# Fitting a nanobody to a bacterial EIIB domain

The target was a PTS EIIB type-1 domain-containing protein from Ligilactobacillus salivarius. EIIB domains belong to the phosphotransferase system, which bacteria use to import and phosphorylate sugars. The site on it was formed mostly by strands and loops, with a mix of hydrophobic, polar and positively charged side chains.

Target sequence: MGKYTNLAKDIVTNVGGKENIISLKHCITRLRFKLKDESIANDDILNNMDGVVTVMKAGGQYQVVIGNHVTQVFDEVNQVLVTNGRNPPYFSEGI

Starting nanobody: QVQLQESGGGVVGPGGSLRLACAFSGRIDSDFVMAWFRQTPGEERDFVAAIALSNDKTSYGDFVEGRFTITRDNAKNTVNLQMNFLKPEDTADYYCAADDLRDLGDDFDYWGQGTQVTVSS

The two are predicted to dock like this:
Amino acid sequence: MGKYTNLAKDIVTNVGGKENIISLKHCITRLRFKLKDESIANDDILNNMDGVVTVMKAGGQYQVVIGNHVTQVFDEVNQVLVTNGRNPPYFSEGI
Amino acid sequence: QVQLQESGGGVVGPGGSLRLACAFSGRIDSDFVMAWFRQTPGEERDFVAAIALSNDKTSYGDFVEGRFTITRDNAKNTVNLQMNFLKPEDTADYYCAADDLRDLGDDFDYWGQGTQVTVSS
């Protein structure tokens, strides 16, 4: 279990789950999700997470601002998206 | 347009303290993240700290280890970095930066000129 596994799981849940995520990339501080339906994401819960600075919807991206450790969080989110816990994972292409 | 001006750099001994200030002007609003970065010659910029203007939530680089505190002063349009227990490895040019979260670029949109911090034994 990585240092950011719980944060990554909470982020995935609150952007609407694996099924709502088309793609994910990051910049130097922000996770940048492309979501099927941005209205499913829970802005208030994400904004109040320890480890999330803020969220912002712009230009077709749902952005989750992490800061310094964005790369580690990105890697953990990818692991969450390809892992379903107690069953063998199925890898998603949009990651 | 946005302009950023750092101040407060200088020379201190190990264990000392400095307070950096970043004065900003122009159209900065609640959709911005303000940050400090540092850089030594020949290395990549290191993230030091950030504060979101929407909610005052902060993030710190791992090397900070609780020694630095980023705050903002709305009355003076400044973002400050209180640096305590300084170590020689904290020696760098420190840059204030501003990121408009509406802008989809990969880097921060605005940068100051930098202020040098030197921690010498």
């Amino acid at each position: 279990m990585g240092k950011y596994t719980n944060l990554a799981k909470d982020i995935v849940t609150n952007v609407g789950g694996k099924e709502n995520i088309i793609s994910l990339k990051h910049c130097i501080t922000r996770l940048r999700f492309k979501l099927k339906d941005e209205s499913i994401a829970n802005d208030d819960i994400l904004n109040n997470m320890d480890g999330v600075v803020t969220v912002m919807k712009a230009g077709g991206q749902y952005q989750v601002v992490i800061g310094n450790h964005v790369t580690q969080v990105f890697d953990e989110v990818n692991q969450v998206l390809v892992t379903n816990g107690r069953n063998p994972p199925y890898f998603s292409e949009g990651i | 347009q946005v302009q950023l001006q750092e101040s407060g750099g200088g020379v201190v001994g190990p264990g000392g303290s400095l307070r950096l200030a970043c004065a900003f002007s122009g159209r900065i609003d609640s959709d911005f993240v303000m940050a400090w970065f540092r850089q030594t010659p020949g290395e990549e910029r290191d993230f030091v700290a950030a504060i979101a203007l929407s909610n005052d939530k902060t993030s710190y680089g791992d090397f900070v280890e609780g020694r630095f505190t980023i705050t903002r002063d709305n009355a003076k349009n400044t973002v400050n970095l209180q640096m305590n227990f300084l170590k020689p490895e904290d020696t760098a040019d420190y840059y204030c930066a501003a990121d408009d979260l509406r802008d989809l670029g990969d880097d921060f949109d605005y940068w100051g000129q930098g202020t040098q911090v030197t921690v010498s034994s």

All structures here came from modelling, and the effects on binding were computed from those models rather than measured. Each variant was made from the best design so far, called the reference, and compared with it. Numbering is sequential along each chain and follows no antibody scheme. All mutations were in the nanobody's binding loops, CDR1, CDR2 and CDR3.

## CDR1 beside the target's Val65

Mutating Val33 to Leu in CDR1 was predicted to strengthen binding greatly. Valine had only grazed the target's Val65, whereas leucine rested against both Val65 and Thr29. Its extra carbon probably let it fill space that valine could not reach, outweighing the loss of a contact between the nanobody's Phe47 and the target's Gly67. This variant became the reference.

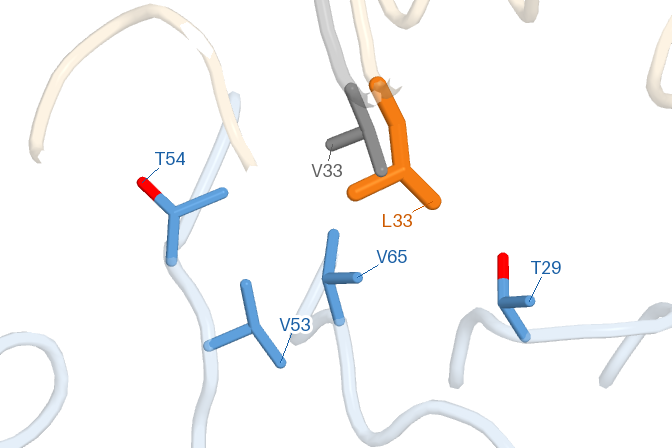
Val33 to Leu, with the old side chain in gray, the new one in orange, and the target's Thr29, Val53, Thr54 and Val65 in blue. Dashes in these pictures mark polar contacts in a single prediction; some don't hold up in repeat predictions, and the text doesn't count them.

## CDR3 along the target's Arg30 and Arg32

Leu101 to Ile together with Gly105 to Phe was computed to be strongly unfavorable. Leu101 had lain against the target's Arg30, Met56 and Val65 while its backbone hydrogen-bonded to Arg30 and Gln63, and the backbone of Gly105 had bonded to the target's Arg32. The variant could not be placed reliably on the target, so its contacts were unknown. Either isoleucine's branching near the backbone or phenylalanine's bulk might have disturbed the loop.

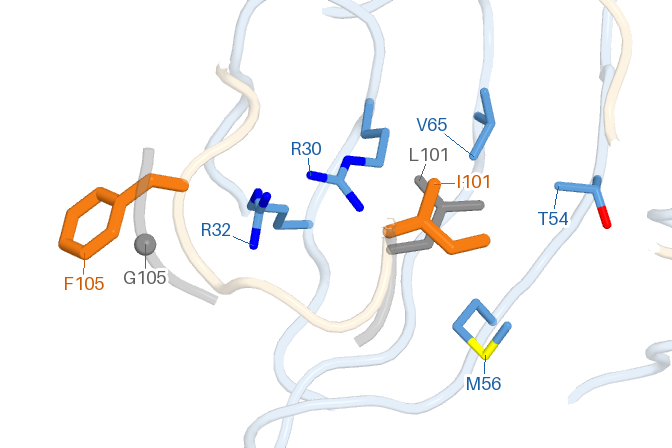
Leu101 to Ile and Gly105 to Phe, with the target's Arg30, Arg32, Met56 and Val65.

Pairing Ala52 to Ile with Leu101 to Gly was also predicted to weaken binding greatly. Ala52, in CDR2, had sat against the target's Thr54, where a larger residue might not fit, and glycine removed the whole side chain with which Leu101 had covered the target's Met56 and Val65. Again no dependable model of the complex emerged, leaving both explanations open.

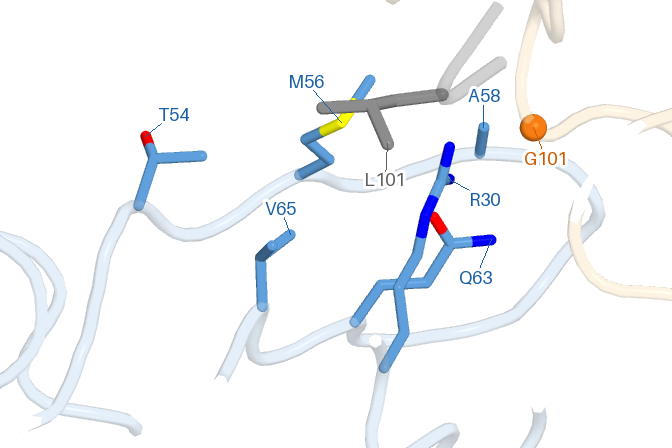
Leu101 to Gly, near the target's Arg30, Met56, Gln63 and Val65.

The combination of Asp99 to Ile and Gly105 to Arg was computed to be unfavorable. Asp99 had formed a salt bridge with the target's Arg30, which uncharged isoleucine only brushed. Arg105 kept the backbone hydrogen bond to the target's Arg32 and added one to Arg30. Elsewhere, the nanobody's Asp106 gained a salt bridge to Arg32, and its Ser54 lost a hydrogen bond to the target's Thr54. Making the loop more positive beside these arginines plausibly cost more than the new bonds returned.

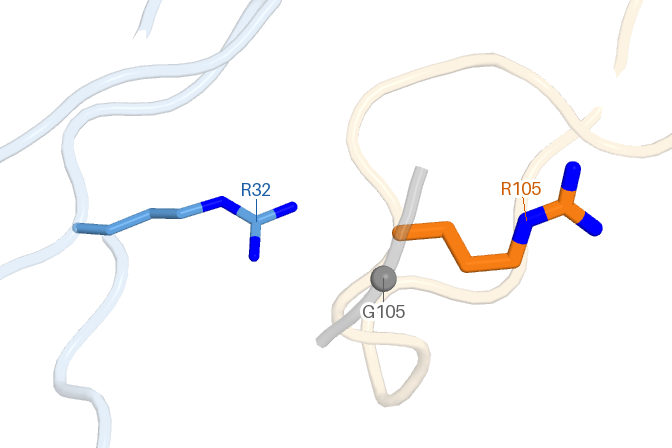
Gly105 to Arg, beside the target's Arg32.

## CDR2 and the target's backbone at Val53

On its own, Asn55 to Ser was predicted to weaken binding. Asparagine had hydrogen-bonded to the backbone of the target's Val53, while serine hardly met that residue. Serine can form hydrogen bonds too, but it was probably too short to make this one.

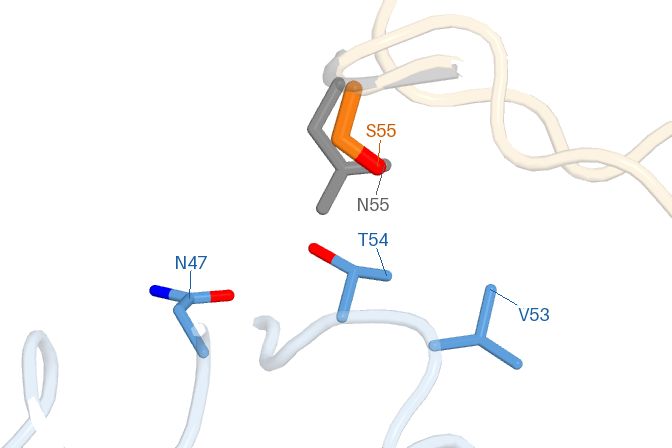
Asn55 to Ser, with the target's Asn47, Val53 and Thr54.

Changing the same Asn55 to Met was likewise computed to be unfavorable. Methionine reached the target's Asn47 and leaned on it, but the bond to Val53 was gone. Together with serine, this suggested that the position needed both sufficient reach and a hydrogen-bonding group.

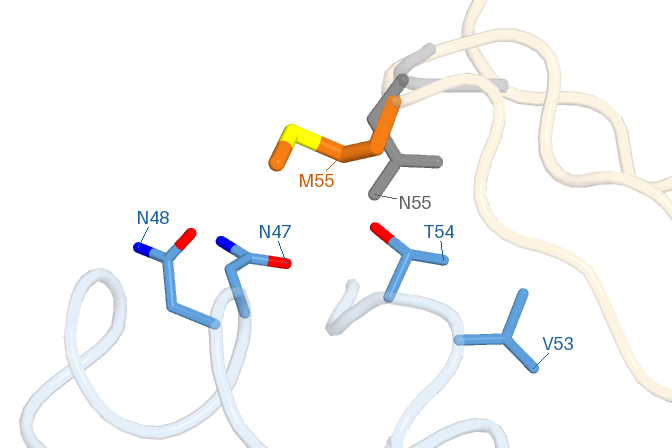
Asn55 to Met, with the target's Asn47, Asn48, Val53 and Thr54.

## Asp99 and the middle of CDR3

A variant carrying Asp99 to Glu and Asp103 to Trp was predicted to weaken binding. Glutamate preserved the salt bridge to the target's Arg30 and added a hydrogen bond to Thr29, while tryptophan retained the backbone bond from position 103 to Arg30. These contacts did not explain the decline, though losing a negative charge near the arginine may have mattered.

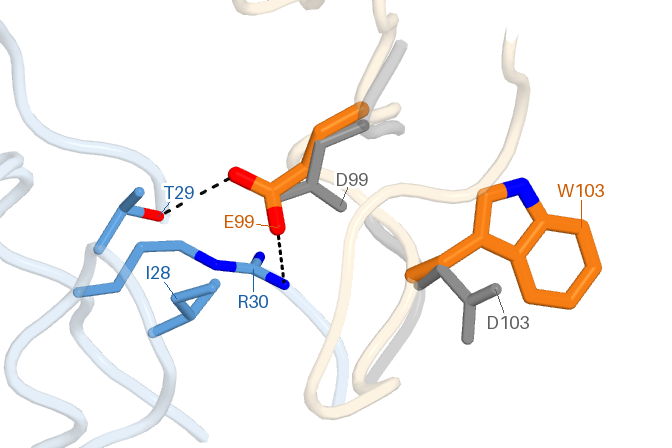
Asp99 to Glu and Asp103 to Trp, near the target's Ile28, Thr29 and Arg30.

Asp99 to Leu with Leu104 to Pro was computed to be highly unfavorable. Leu99 touched the target's Arg30 but could not pair with its charge. Pro104 kept a backbone bond to the target's Arg32 yet gave up leucine's packing against Ala58, Gly59 and Gln61. New contacts from the nanobody's Gly105 and Asp106, including a salt bridge from the latter to Arg32, apparently fell short of compensating. Either mutation could have caused most of the damage.

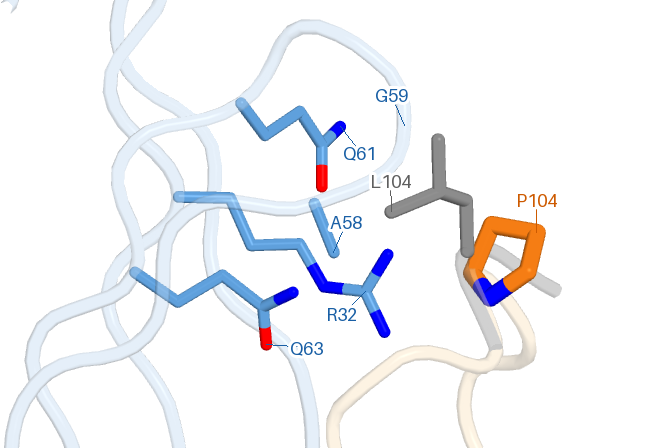
Leu104 to Pro, with the target's Arg32, Ala58, Gly59 and Gln61.

## CDR1 and CDR2 over the target's Thr54 and Met56

Introducing Asp31 to Glu and Ser54 to Tyr was predicted to weaken binding sharply. Position 31 lay against the target's Met56 with either acidic residue, but tyrosine lost serine's hydrogen bond to the target's Thr54 and made little contact in return. A poorly fitting ring was the likelier cause, although neither mutation was tried alone.

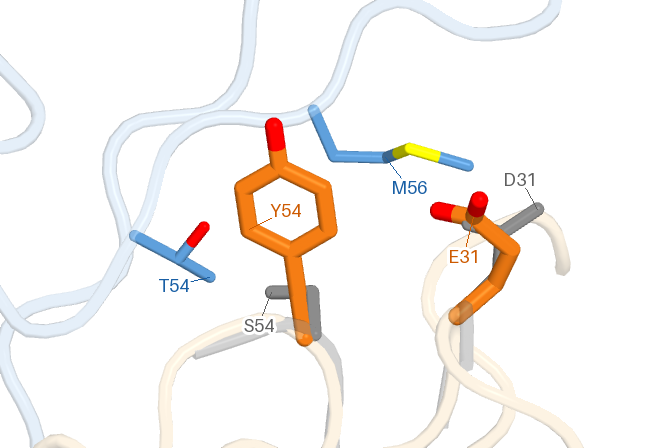
Asp31 to Glu and Ser54 to Tyr, beside the target's Thr54 and Met56.

## CDR3 at the target's Ile28 loop

Asp107 to Arg plus Phe108 to Val was computed to be unfavorable. In the reference, Asp107 nestled against the target's Cys27 and Ile28, hydrogen-bonded to the Ile28 backbone, and formed salt bridges with Arg30 and Arg32. Arg107 held no lasting contact, consistent with repulsion between like charges. The smaller Val108 only skimmed the target's Ile28, where phenylalanine had covered both Ile28 and Thr29.

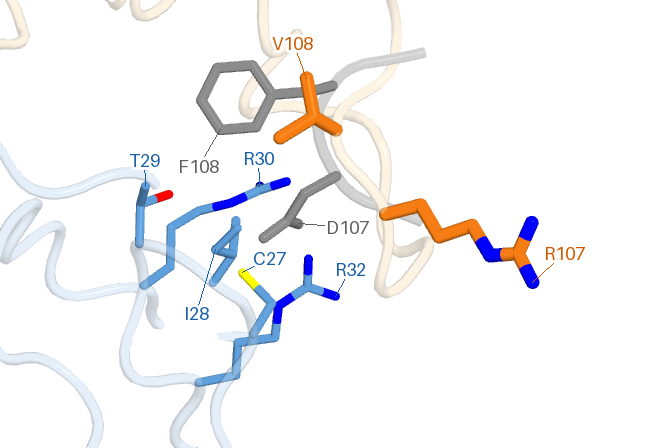
Asp107 to Arg and Phe108 to Val, with the target's Cys27, Ile28, Thr29, Arg30 and Arg32.

Combining Ala52 to Thr with Asp107 to Gly was predicted to weaken binding greatly. The variant had no trustworthy bound arrangement to inspect. Glycine removed the carboxylate that had engaged the target's arginines, and threonine may have crowded the target's Thr54, but their effects could not be separated.

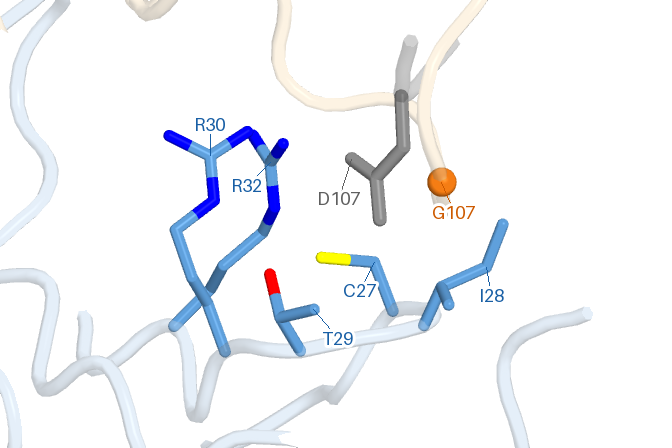
Asp107 to Gly, near the target's Cys27, Ile28, Arg30 and Arg32.

## CDR3 and CDR2 across the target's strands

Leu104 to Ile together with Asp109 to Ala was computed to be favorable. Isoleucine kept leucine's backbone bond to the target's Arg32 and its packing against Ala58, Gly59 and Gln61. Position 109 had no persistent contact before or after, and the nanobody's Gly105 lost its bond to Arg32, so the contacts offered no clear reason for the gain. Both mutations were carried into the new reference.

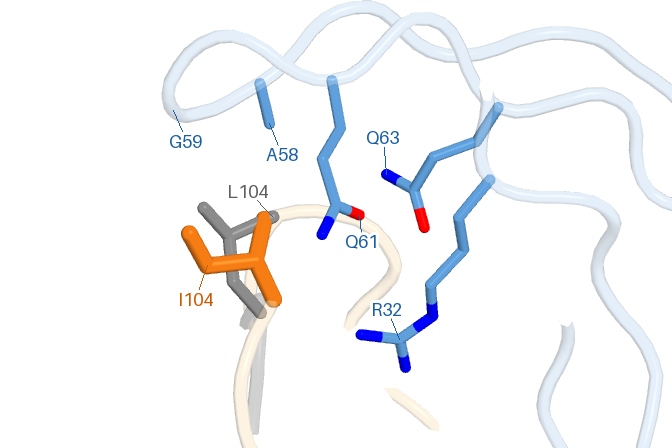
Leu104 to Ile, with the target's Arg32, Ala58, Gly59 and Gln61.

For Ser54 to Ala with Leu101 to Tyr, binding was predicted to weaken greatly. Alanine lacked the hydroxyl for serine's bond to the target's Thr54, and tyrosine may have been too large for leucine's place among the target's Arg30, Met56 and Val65. The modelled complex was too uncertain to check either idea.

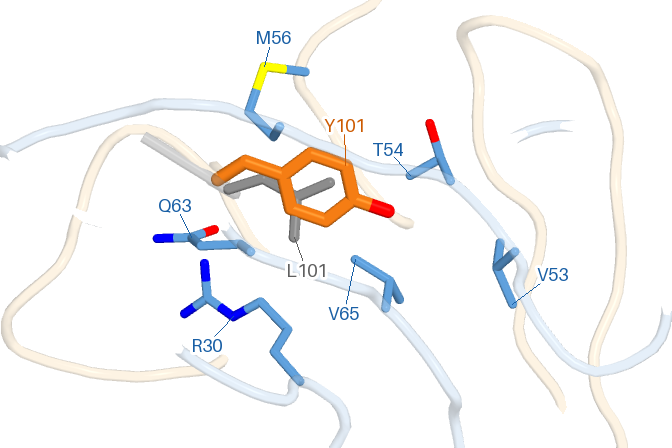
Leu101 to Tyr, near the target's Arg30, Met56, Gln63 and Val65.

Mutating Asp56 to Gly and Gly105 to Leu was predicted to strengthen binding. Neither position did much directly: residue 56 made no stable contact, and leucine, like the glycine before it, only grazed the target's Arg32. Nearby, however, the backbones of the nanobody's Asp103 and Asp106 gained hydrogen bonds to Arg32, and that of Ile104 gained one to the target's Gln61. CDR3 may have settled into a better shape, though the credit belonged to the pair. This variant became the reference.

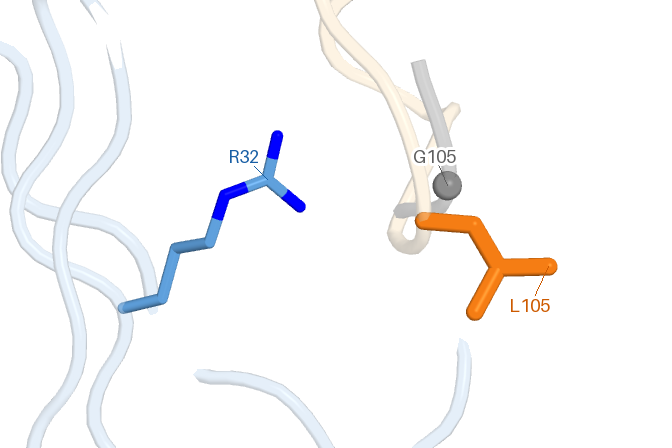
Gly105 to Leu, beside the target's Arg32.

## Around the target's Arg30

Asn55 to Ile alongside Leu101 to Gln was computed to be strongly unfavorable. No reliable placement on the target was found. Isoleucine's side chain could not replace asparagine's hydrogen bond to the target's Val53, and glutamine brought a polar amide to a position that had faced the hydrophobic Met56 and Val65, so both were plausible mismatches.

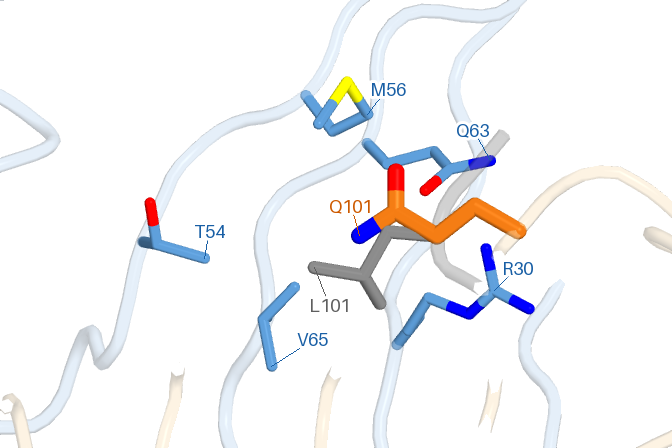
Leu101 to Gln, with the variant laid onto the earlier design's pose beside the target's Arg30, Met56, Gln63 and Val65.

Asp99 to Ile, this time alone, was predicted to weaken binding greatly. The salt bridge with the target's Arg30 gave way to a glancing contact. The nanobody's Leu105 gained backbone bonds to the target's Arg30 and Arg32, but its Ser59 and Asp103 lost bonds to the target's Asn68 and Arg32, among other shifts. This variant isolated the value of Asp99, most likely as a charge partner for Arg30.

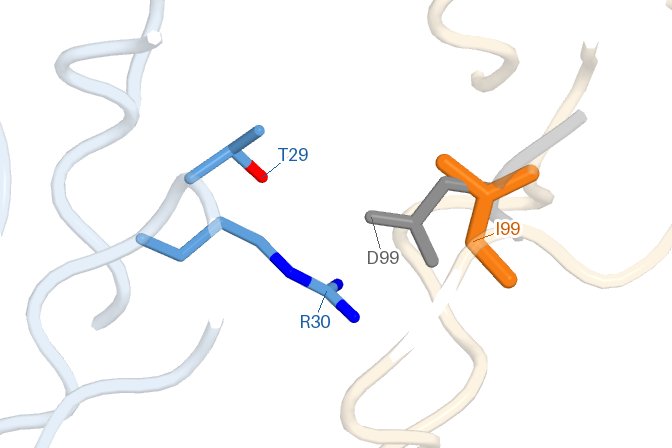
Asp99 to Ile, with the target's Thr29 and Arg30.

Leu101 to Thr paired with Phe108 to Ile was computed to be highly unfavorable. Both mutations shrank side chains that had covered target surface, around Met56 and Val65 for the first and Ile28 and Thr29 for the second. Lost packing was a reasonable guess, but the complex could not be modelled with confidence.

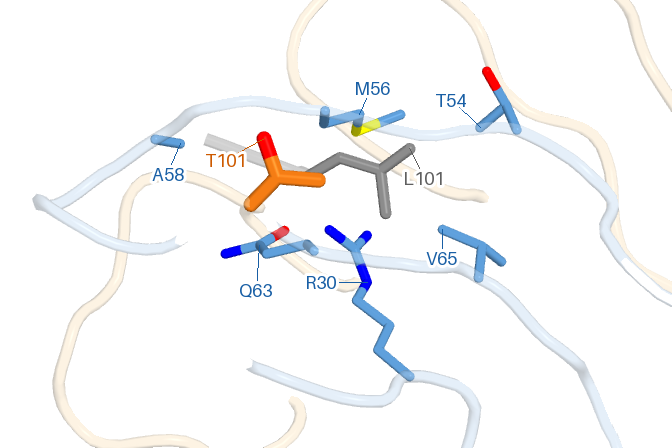
Leu101 to Thr, near the target's Arg30, Met56, Gln63 and Val65.

## The whole interface

The best design carried Val33 to Leu, Asp56 to Gly, Leu104 to Ile, Gly105 to Leu and Asp109 to Ala. It was predicted to bind far more strongly than the starting nanobody, and its interface was modelled with confidence.

Final nanobody: QVQLQESGGGVVGPGGSLRLACAFSGRIDSDFLMAWFRQTPGEERDFVAAIALSNGKTSYGDFVEGRFTITRDNAKNTVNLQMNFLKPEDTADYYCAADDLRDILDDFAYWGQGTQVTVSS

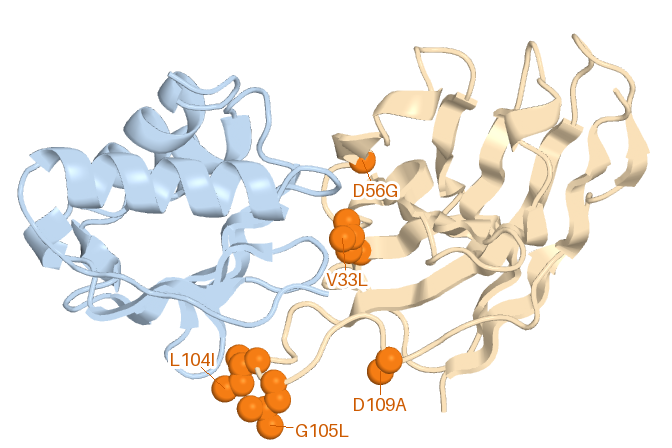
The final complex, with the target in pale blue, the nanobody in pale orange, and side chains that differ from the start as orange spheres.

The predictions favored a binder with well-sized hydrophobic side chains. Leucine at position 33, beside the target's Thr29, gave the only gain traceable to a single mutation. The best design also had Leu101 over the target's Met56 and Val65, Ile104 against its Ala58, Gly59 and Gln61, and Phe108 on its Ile28 and Thr29. Every variant that replaced Leu101 fared far worse, although each carried a second mutation.

On the polar side, the predictions favored aspartate at 99 opposite the target's Arg30, asparagine at 55 reaching the backbone of its Val53, and a CDR3 backbone positioned to hydrogen-bond with Arg30 and Arg32. Paired mutations also suggested keeping Asp107 and small residues at 52 and 54. The changes to avoid were those that removed negative charge facing the target's arginines, shrank or reshaped Leu101 or Phe108, or traded a well-placed hydrogen bond for bulk.